# Editing a minibinder against a Capnocytophaga Allergen V5/Tpx-1 family protein

The target is an Allergen V5/Tpx-1 family protein from Capnocytophaga sp. oral taxon 338, possibly one domain of it.

Target sequence: MKKMILLISALFFMQCSKSGTPSNAQEPSTEASTIVRLVNQYRSKVCDCGATPFKAVPQVKWSKRISEVAQAHSEDMARRGKLDHYSANGDGPGARLRKAGYRWSFYTENVAQGNLTPQQVMELWMKSPAHCANIMNDRVNEVGIGHSGTYWTLLFGSEK

Starting binder, a helical design of 85 residues: MRRLRVTPENYDEFLQALLLALAAGDPSWKEYLEKAIEFGADNPEALQDFFQKLADSPNPEVQRAAARYRRRFWRLVEEARRRRR

Predicted starting complex, target first:
């Protein structure tokens, strides 16, 4: 079943350099900063997600709390070798956010597997109609990113 | 699709059937819609998680339908949740 999931995630084997040290600061890492910038570049323009048109939408801002949730899920996927929105304990993204104290009103999540640069993983998601729609969603205003091994998690939310 | 009792165990199958009917222009989606909204209103976390799962569906028609209808469907669910309060 992993290979069928990879059909959507466009698995390909690319060589990537291992990047810098973890940050526990209030600011995003360079990798997270790059993803947030790319997300906001796509969100700033009219975008067709497959056949579904989306208007430009407001920028999202980086959230440390959402990034910690996304990172933990990427680590869970990497430990299990499994691309999945559900963690080993059965939690989906909504439960993961809630347990981190994020009282969401809405959320979307994209996951991917591959030796991908930030530009490559964003292009992969934007080519998929459902993942593109998650990025272009007008109900979310915050974003976090996780990356562990070859596993990526892009998680958006809005609090109530 | 037959009239089914929507449960947590079959909701993903039910939602998938609704989305495929919408994508195909099959008017049977009308029978599914009210029940799907009612379940989502009672189980909003499960609903949102299922839409995430459908983004990774191996069926591209399911993927496209999920992308196309998620926002509108959630609006209907939000309205239903307000009425239940």
């Amino acid at each position: 079943m992993k290979k069928m999931i990879l059909l959507i995630s466009a698995l390909f084997f690319m060589q990537c350099s291992k990047s810098g040290t973890p940050s526990n600061a209030q600011e995003p890492s360079t990798e997270a900063s790059t993803i947030v910038r790319l997300v906001n570049q796509y969100r700033s323009k009219v975008c067709d997600c497959g056949a579904t048109p989306f208007k430009a939408v407001p920028q999202v801002k980086w959230s440390k709390r959402i990034s910690e949730v996304a990172q933990a899920h990427s680590e869970d996927m990497a430990r299990r070798g499994k691309l999945d929105h559900y963690s080993a304990n059965g939690d989906g993204p909504g439960a993961r956010l809630r347990k981190a104290g994020y009282r969401w009103s809405f959320y979307t999540e994209n996951v991917a597997q591959g030796n991908l640069t930030p530009q490559q993983v964003m292009e992969l998601w934007m080519k998929s109609p459902a993942h593109c729609a998650n990025i272009m969603n007008d109900r979310v205003n915050e974003v976090g990113i996780g990356h562990s091994g070859t596993y990526w998690t892009l998680l958006f939310g809005s609090e109530k | 699709m037959r009239r089914l009792r929507v449960t947590p165990e079959n909701y993903d199958e039910f939602l998938q059937a609704l989305l495929l009917a919408l994508a195909a222009g099959d008017p049977s989606w009308k029978e599914y819609l009210e029940k799907a909204i009612e379940f989502g209103a009672d189980n909003p976390e499960a609903l949102q998680d299922f839409f995430q799962k459908l983004a990774d569906s191996p069926n591209p028609e399911v993927q496209r339908a999920a992308a196309r209808y998620r926002r509108r469907f959630w609006r209907l669910v939000e309205e239903a949740r307000r009425r239940r309060r």

The target site includes a loop bearing His85 and Tyr86, a strand from Ser105 to Glu109, and helical stretches around Pro93 and Ala130. Every structure and outcome here comes from computation, not measurement. Each variant is compared with its parent, the best design so far.

## Asp49Lys

The starting binder has no reliable placement on the target, so its Asp49, in helix 3, has no assignable partners. What does reversing the charge do?

Result: The variant comes out behind in the prediction. Its placement is also uncertain, so contacts offer no explanation.

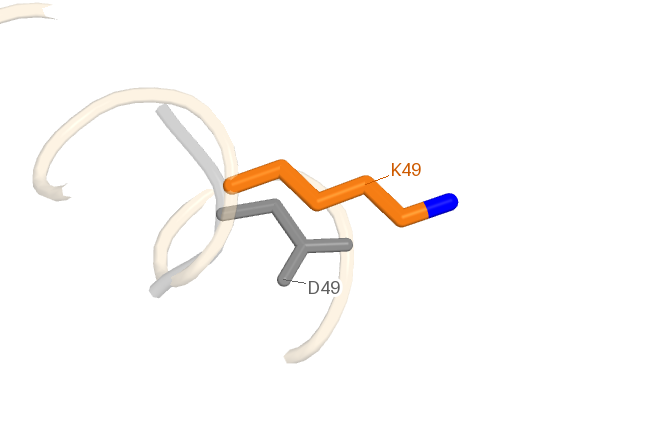
Asp49Lys, with the old binder laid onto the new pose; old side chains are gray, new ones orange and target residues blue, though none is near enough to draw here. Dashes in these pictures mark polar contacts in a single prediction; the discussion ignores those that don't recur across predictions.

## Asp49Glu

What if the binder's Asp49, still without known partners, keeps its charge but gains a methylene?

Result: Predicted affinity is lower. Neither design docks convincingly, which leaves the cause open.

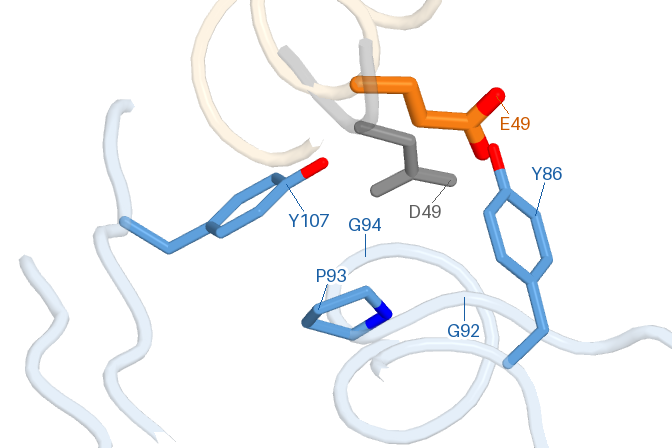
Asp49Glu, with target Tyr86, Gly92, Pro93, Gly94 and Tyr107.

## Gln52Val

The binder's Gln52, also in helix 3, likewise has no dependable contacts. How does a compact hydrophobic side chain compare?

Result: The edit is predicted to strengthen binding, and this variant becomes the parent. A defined pose emerges: Val52 nestles against target His85, Pro93, Tyr107, Thr108 and Glu109, and its backbone hydrogen-bonds to His85. Valine probably suits this enclosed spot better than a flexible amide that is costly to bury.

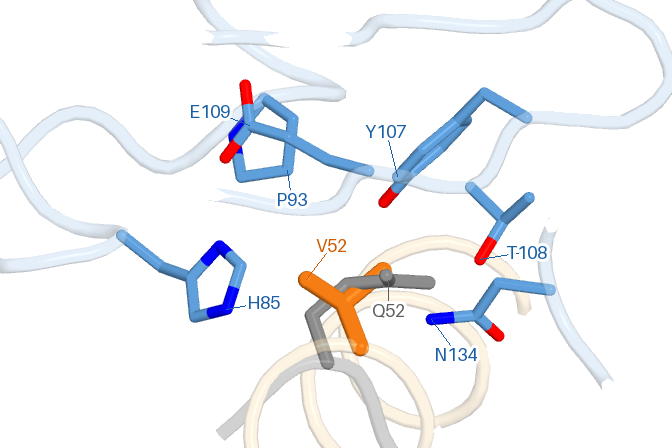
Gln52Val, with target His85, Pro93, Tyr107, Thr108, Glu109 and Asn134.

## Gln48Tyr

One turn earlier, the binder's Gln48 lies against target Trp104, Phe106 and Tyr107 and hydrogen-bonds to the Tyr107 backbone. How does tyrosine fare among these aromatics?

Result: Predicted affinity is far lower, and the binder no longer has a reliable placement. The rigid ring may be unable to reproduce glutamine's fit and hydrogen bond along the strand.

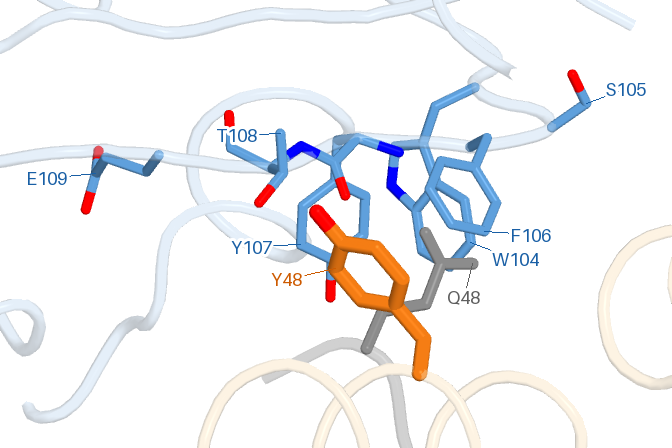
Gln48Tyr, laid onto the parent's pose, with target Trp104 through Glu109.

## Arg70Met

In helix 4, the binder's Arg70 only grazes target Ala133, Asn134 and Asn137. What follows from substituting uncharged methionine?

Result: This variant comes out ahead in the prediction, making Gln52Val/Arg70Met the parent. Met70 rests on target Ala133. A nonpolar chain likely matches that methyl group better than a charge with no salt-bridge partner.

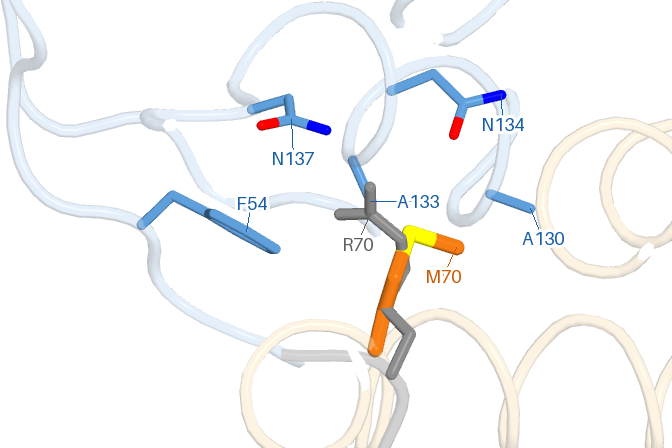
Arg70Met, with target Phe54, Ala130, Ala133, Asn134 and Asn137.

## Lys53Leu

The binder's Lys53, in helix 3, leans on target Tyr86. How does leucine compare beside that ring?

Result: The change is predicted to weaken binding. Leu53 still touches Tyr86, and the binder gains contacts with target Ala130, Thr52 and Phe106. However, its Glu45 leaves target Gly94, Val52 leaves Thr108, and Glu78 loses a salt bridge to Arg139. Lysine's reach or charge may help hold the parent's alignment.

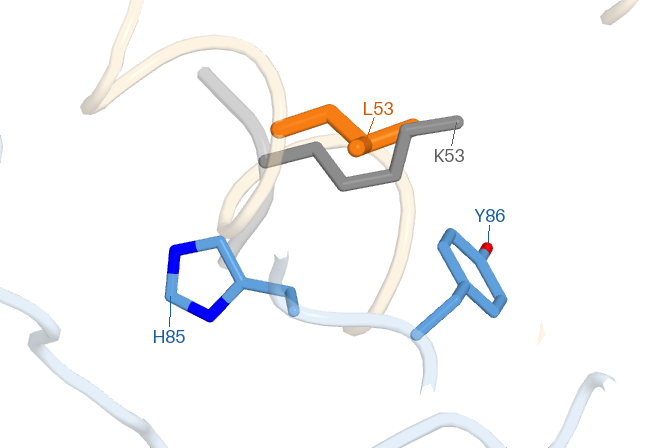
Lys53Leu, with target His85 and Tyr86.

## Glu45Val

The binder's Glu45, in helix 3, touches target Gly94 and Trp104, hydrogen-bonds to the Ala95 backbone and forms a salt bridge with Arg98. Its own backbone bonds to target Tyr107. What does valine do here?

Result: Predicted affinity is lower. The binder adopts another pose, with Val45 against target Leu124, Trp125 and His131. Removing the carboxylate probably releases an anchor that these hydrophobic contacts cannot replace.

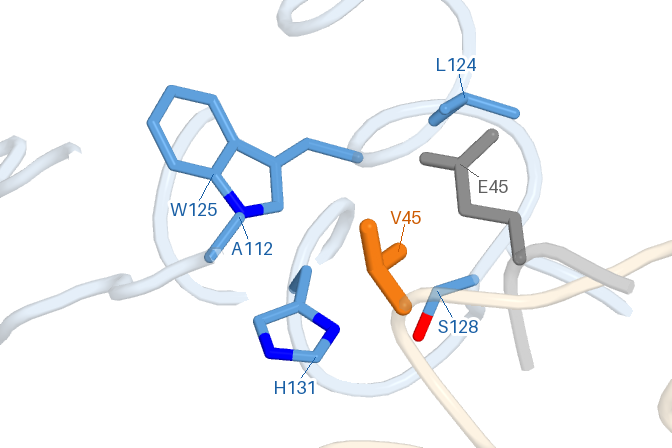
Valine replacing Glu45, with the old binder laid onto the new pose and target Ala112, Leu124, Trp125, Ser128 and His131 drawn.

## Ala55Asn

The binder's Ala55, in helix 3, sits against target Ala130 and His131. What happens with a larger, polar asparagine?

Result: The variant falls far behind in the prediction. Asn55 keeps target Ala130 and hydrogen-bonds to Asn134, but loses His131. Elsewhere, binder Asp49 gains a bond to the target's Gly94 backbone, while binder Arg71 loses one to its Pro53 backbone. The extra bulk likely disturbs a close fit.

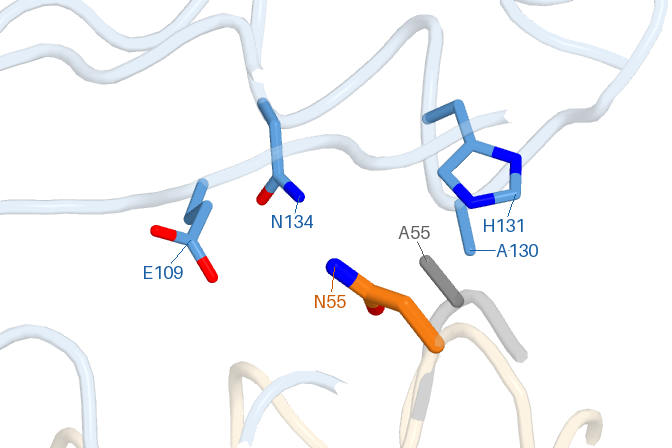
Ala55Asn, with target Glu109, Ala130, His131 and Asn134.

## Glu78Asp

The binder's Glu78, in helix 4, forms a salt bridge with target Arg139. What is the effect of shortening it?

Result: Predicted affinity is higher, and Gln52Val/Arg70Met/Glu78Asp becomes the parent. Asp78 makes the same salt bridge, so the contacts do not explain the gain. Possibly the shorter chain gives up less freedom on pairing.

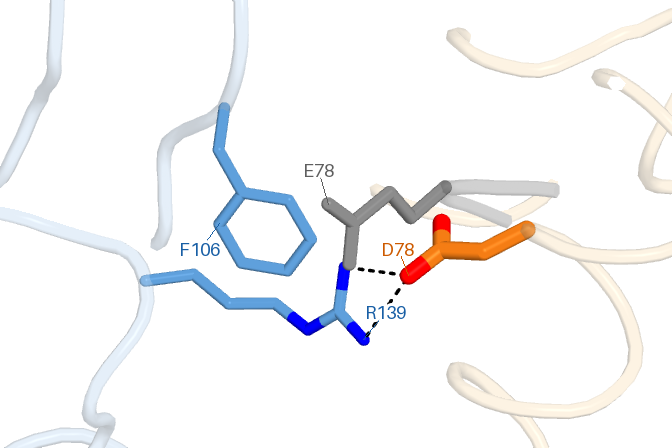
Glu78Asp, with target Phe106 and Arg139.

## Asp49Glu in the current parent

The binder's Asp49 now touches and hydrogen-bonds to target Tyr107. How does glutamate behave in this setting?

Result: Predicted binding is essentially unchanged, and the parent stays. Glu49 makes the same kinds of contact with target Tyr86 instead. Binder Glu45 loses its links to target Gly94 and Tyr107, and binder Val52 leaves target Pro93. The new tyrosine partner may roughly offset these losses.

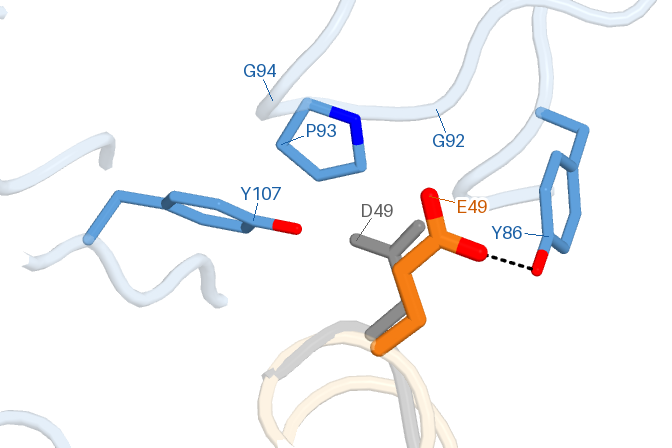
Asp49Glu, with target Tyr86, Gly92, Pro93, Gly94 and Tyr107.

## Ala55Leu

What if the binder's Ala55, against target Ala130 and His131, becomes hydrophobic leucine?

Result: The edit is predicted to weaken binding greatly. Leu55 keeps only Ala130. Helix 3 gains contacts around target Gly92 to Ala95, but in helix 4, Gln63, Ala67 and Arg71 part from target Ser128, Pro129 and Pro53, respectively. Since asparagine also fares badly, size is the likelier problem than polarity.

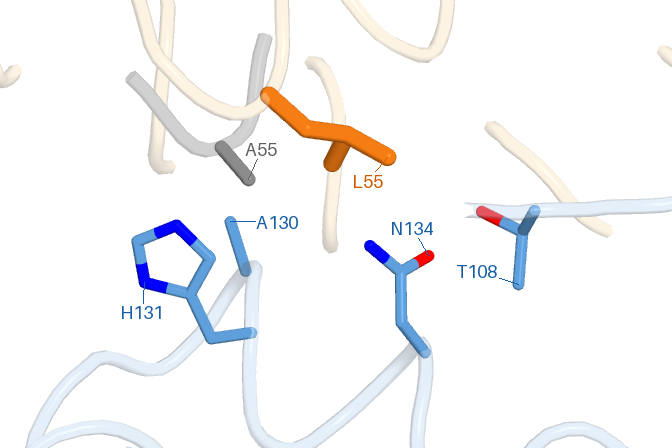
Ala55Leu, with target Thr108, Ala130, His131 and Asn134.

## Gln48Glu

The binder's Gln48 contacts target Phe106 and Tyr107 and bonds to the latter's backbone. How does an acid of nearly identical shape compare?

Result: Predicted affinity is much lower. Glu48 touches both aromatics but lacks the hydrogen bond, and binder Val52 loses target Pro93. Glutamine probably donates to a backbone carbonyl, which a carboxylate cannot do and tyrosine may be wrongly shaped for.

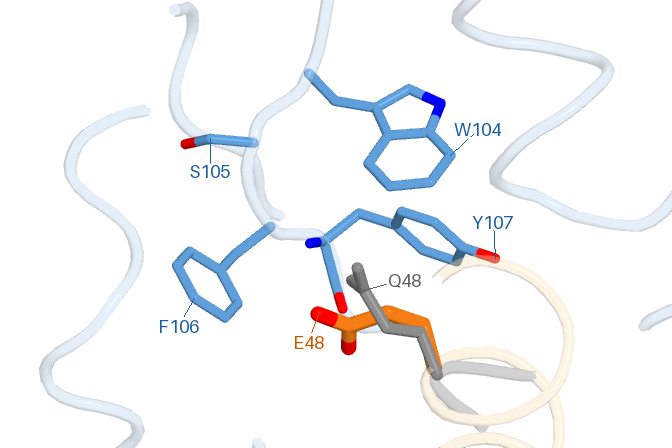
Gln48Glu, with target Trp104, Ser105, Phe106 and Tyr107.

## Glu45Arg

The binder's Glu45 engages target Gly94, Ala95, Arg98, Trp104 and Tyr107. What does a long, positive side chain do here?

Result: It comes out behind in the prediction. Arg45 retains only the Trp104 contact and the backbone bond to Tyr107. As with valine, the missing carboxylate is the likely cause, and target Arg98 may also repel the new charge.

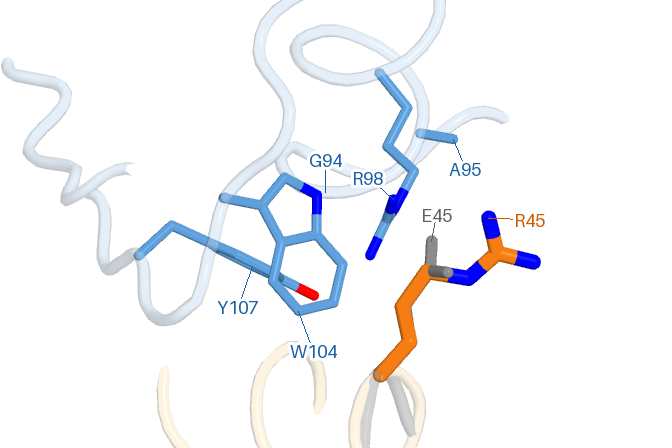
Glu45Arg, with target Gly94, Ala95, Arg98, Trp104 and Tyr107.

## Lys53His

The binder's Lys53 rests on target Tyr86. How does histidine's ring compare?

Result: This edit is predicted to weaken binding. His53 merely brushes target His85 and Tyr86, although binder Glu45 and Asp49 gain contacts with target Ala95 and Pro93. Like leucine, histidine lacks lysine's length and dependable charge, either of which could matter.

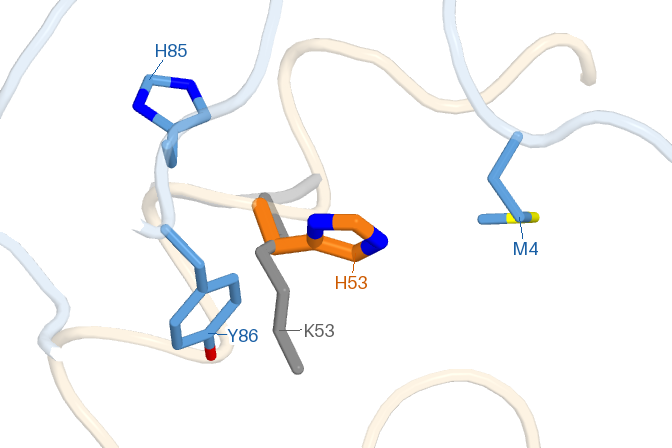
Lys53His, with target Met4, His85 and Tyr86.

## Ala67Lys

The binder's Ala67, in helix 4, touches target Pro129. What follows from placing lysine there?

Result: The variant lands far behind in the prediction, with no trustworthy pose. A long, charged chain probably cannot fit where the two helices meet so closely.

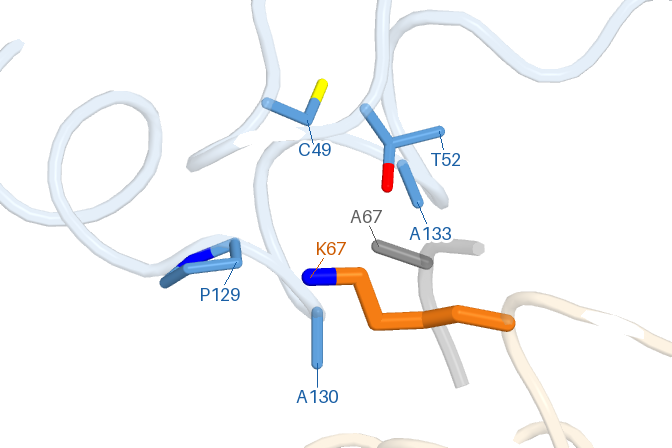
Ala67Lys, with target Cys49, Thr52, Pro129, Ala130 and Ala133.

## What the predictions favor

The best design is Gln52Val/Arg70Met/Glu78Asp, with a confidently modelled interface and far higher predicted affinity than the start.

Final sequence: MRRLRVTPENYDEFLQALLLALAAGDPSWKEYLEKAIEFGADNPEALQDFFVKLADSPNPEVQRAAARYMRRFWRLVDEARRRRR

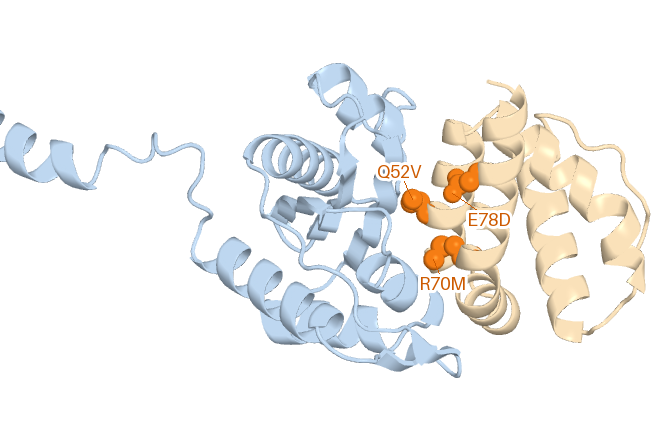
The final complex, with the target pale blue, the binder pale orange and side chains that differ from the start as orange spheres.

On binder helix 3, the predictions favor an acid at 45 for target Arg98, glutamine at 48 for the target's Tyr107 backbone, and a compact hydrophobe at 52 among target His85, Pro93 and Thr108. Lysine is preferred at 53 beside target Tyr86, while 49 accepts either acid in the docked design.

On helix 4, they favor methionine at 70 against target Ala133 and a short acid at 78 for target Arg139. Binder Asp56, Gln63, Arg71 and Trp74 also contact the target, but their preferences are untested.

The largest predicted penalties come from replacing the binder's Gln48 or enlarging its Ala55 or Ala67. Keep that amide, and avoid bulk against the target helix bearing Pro129 to His131, even when a larger side chain offers a new hydrogen bond.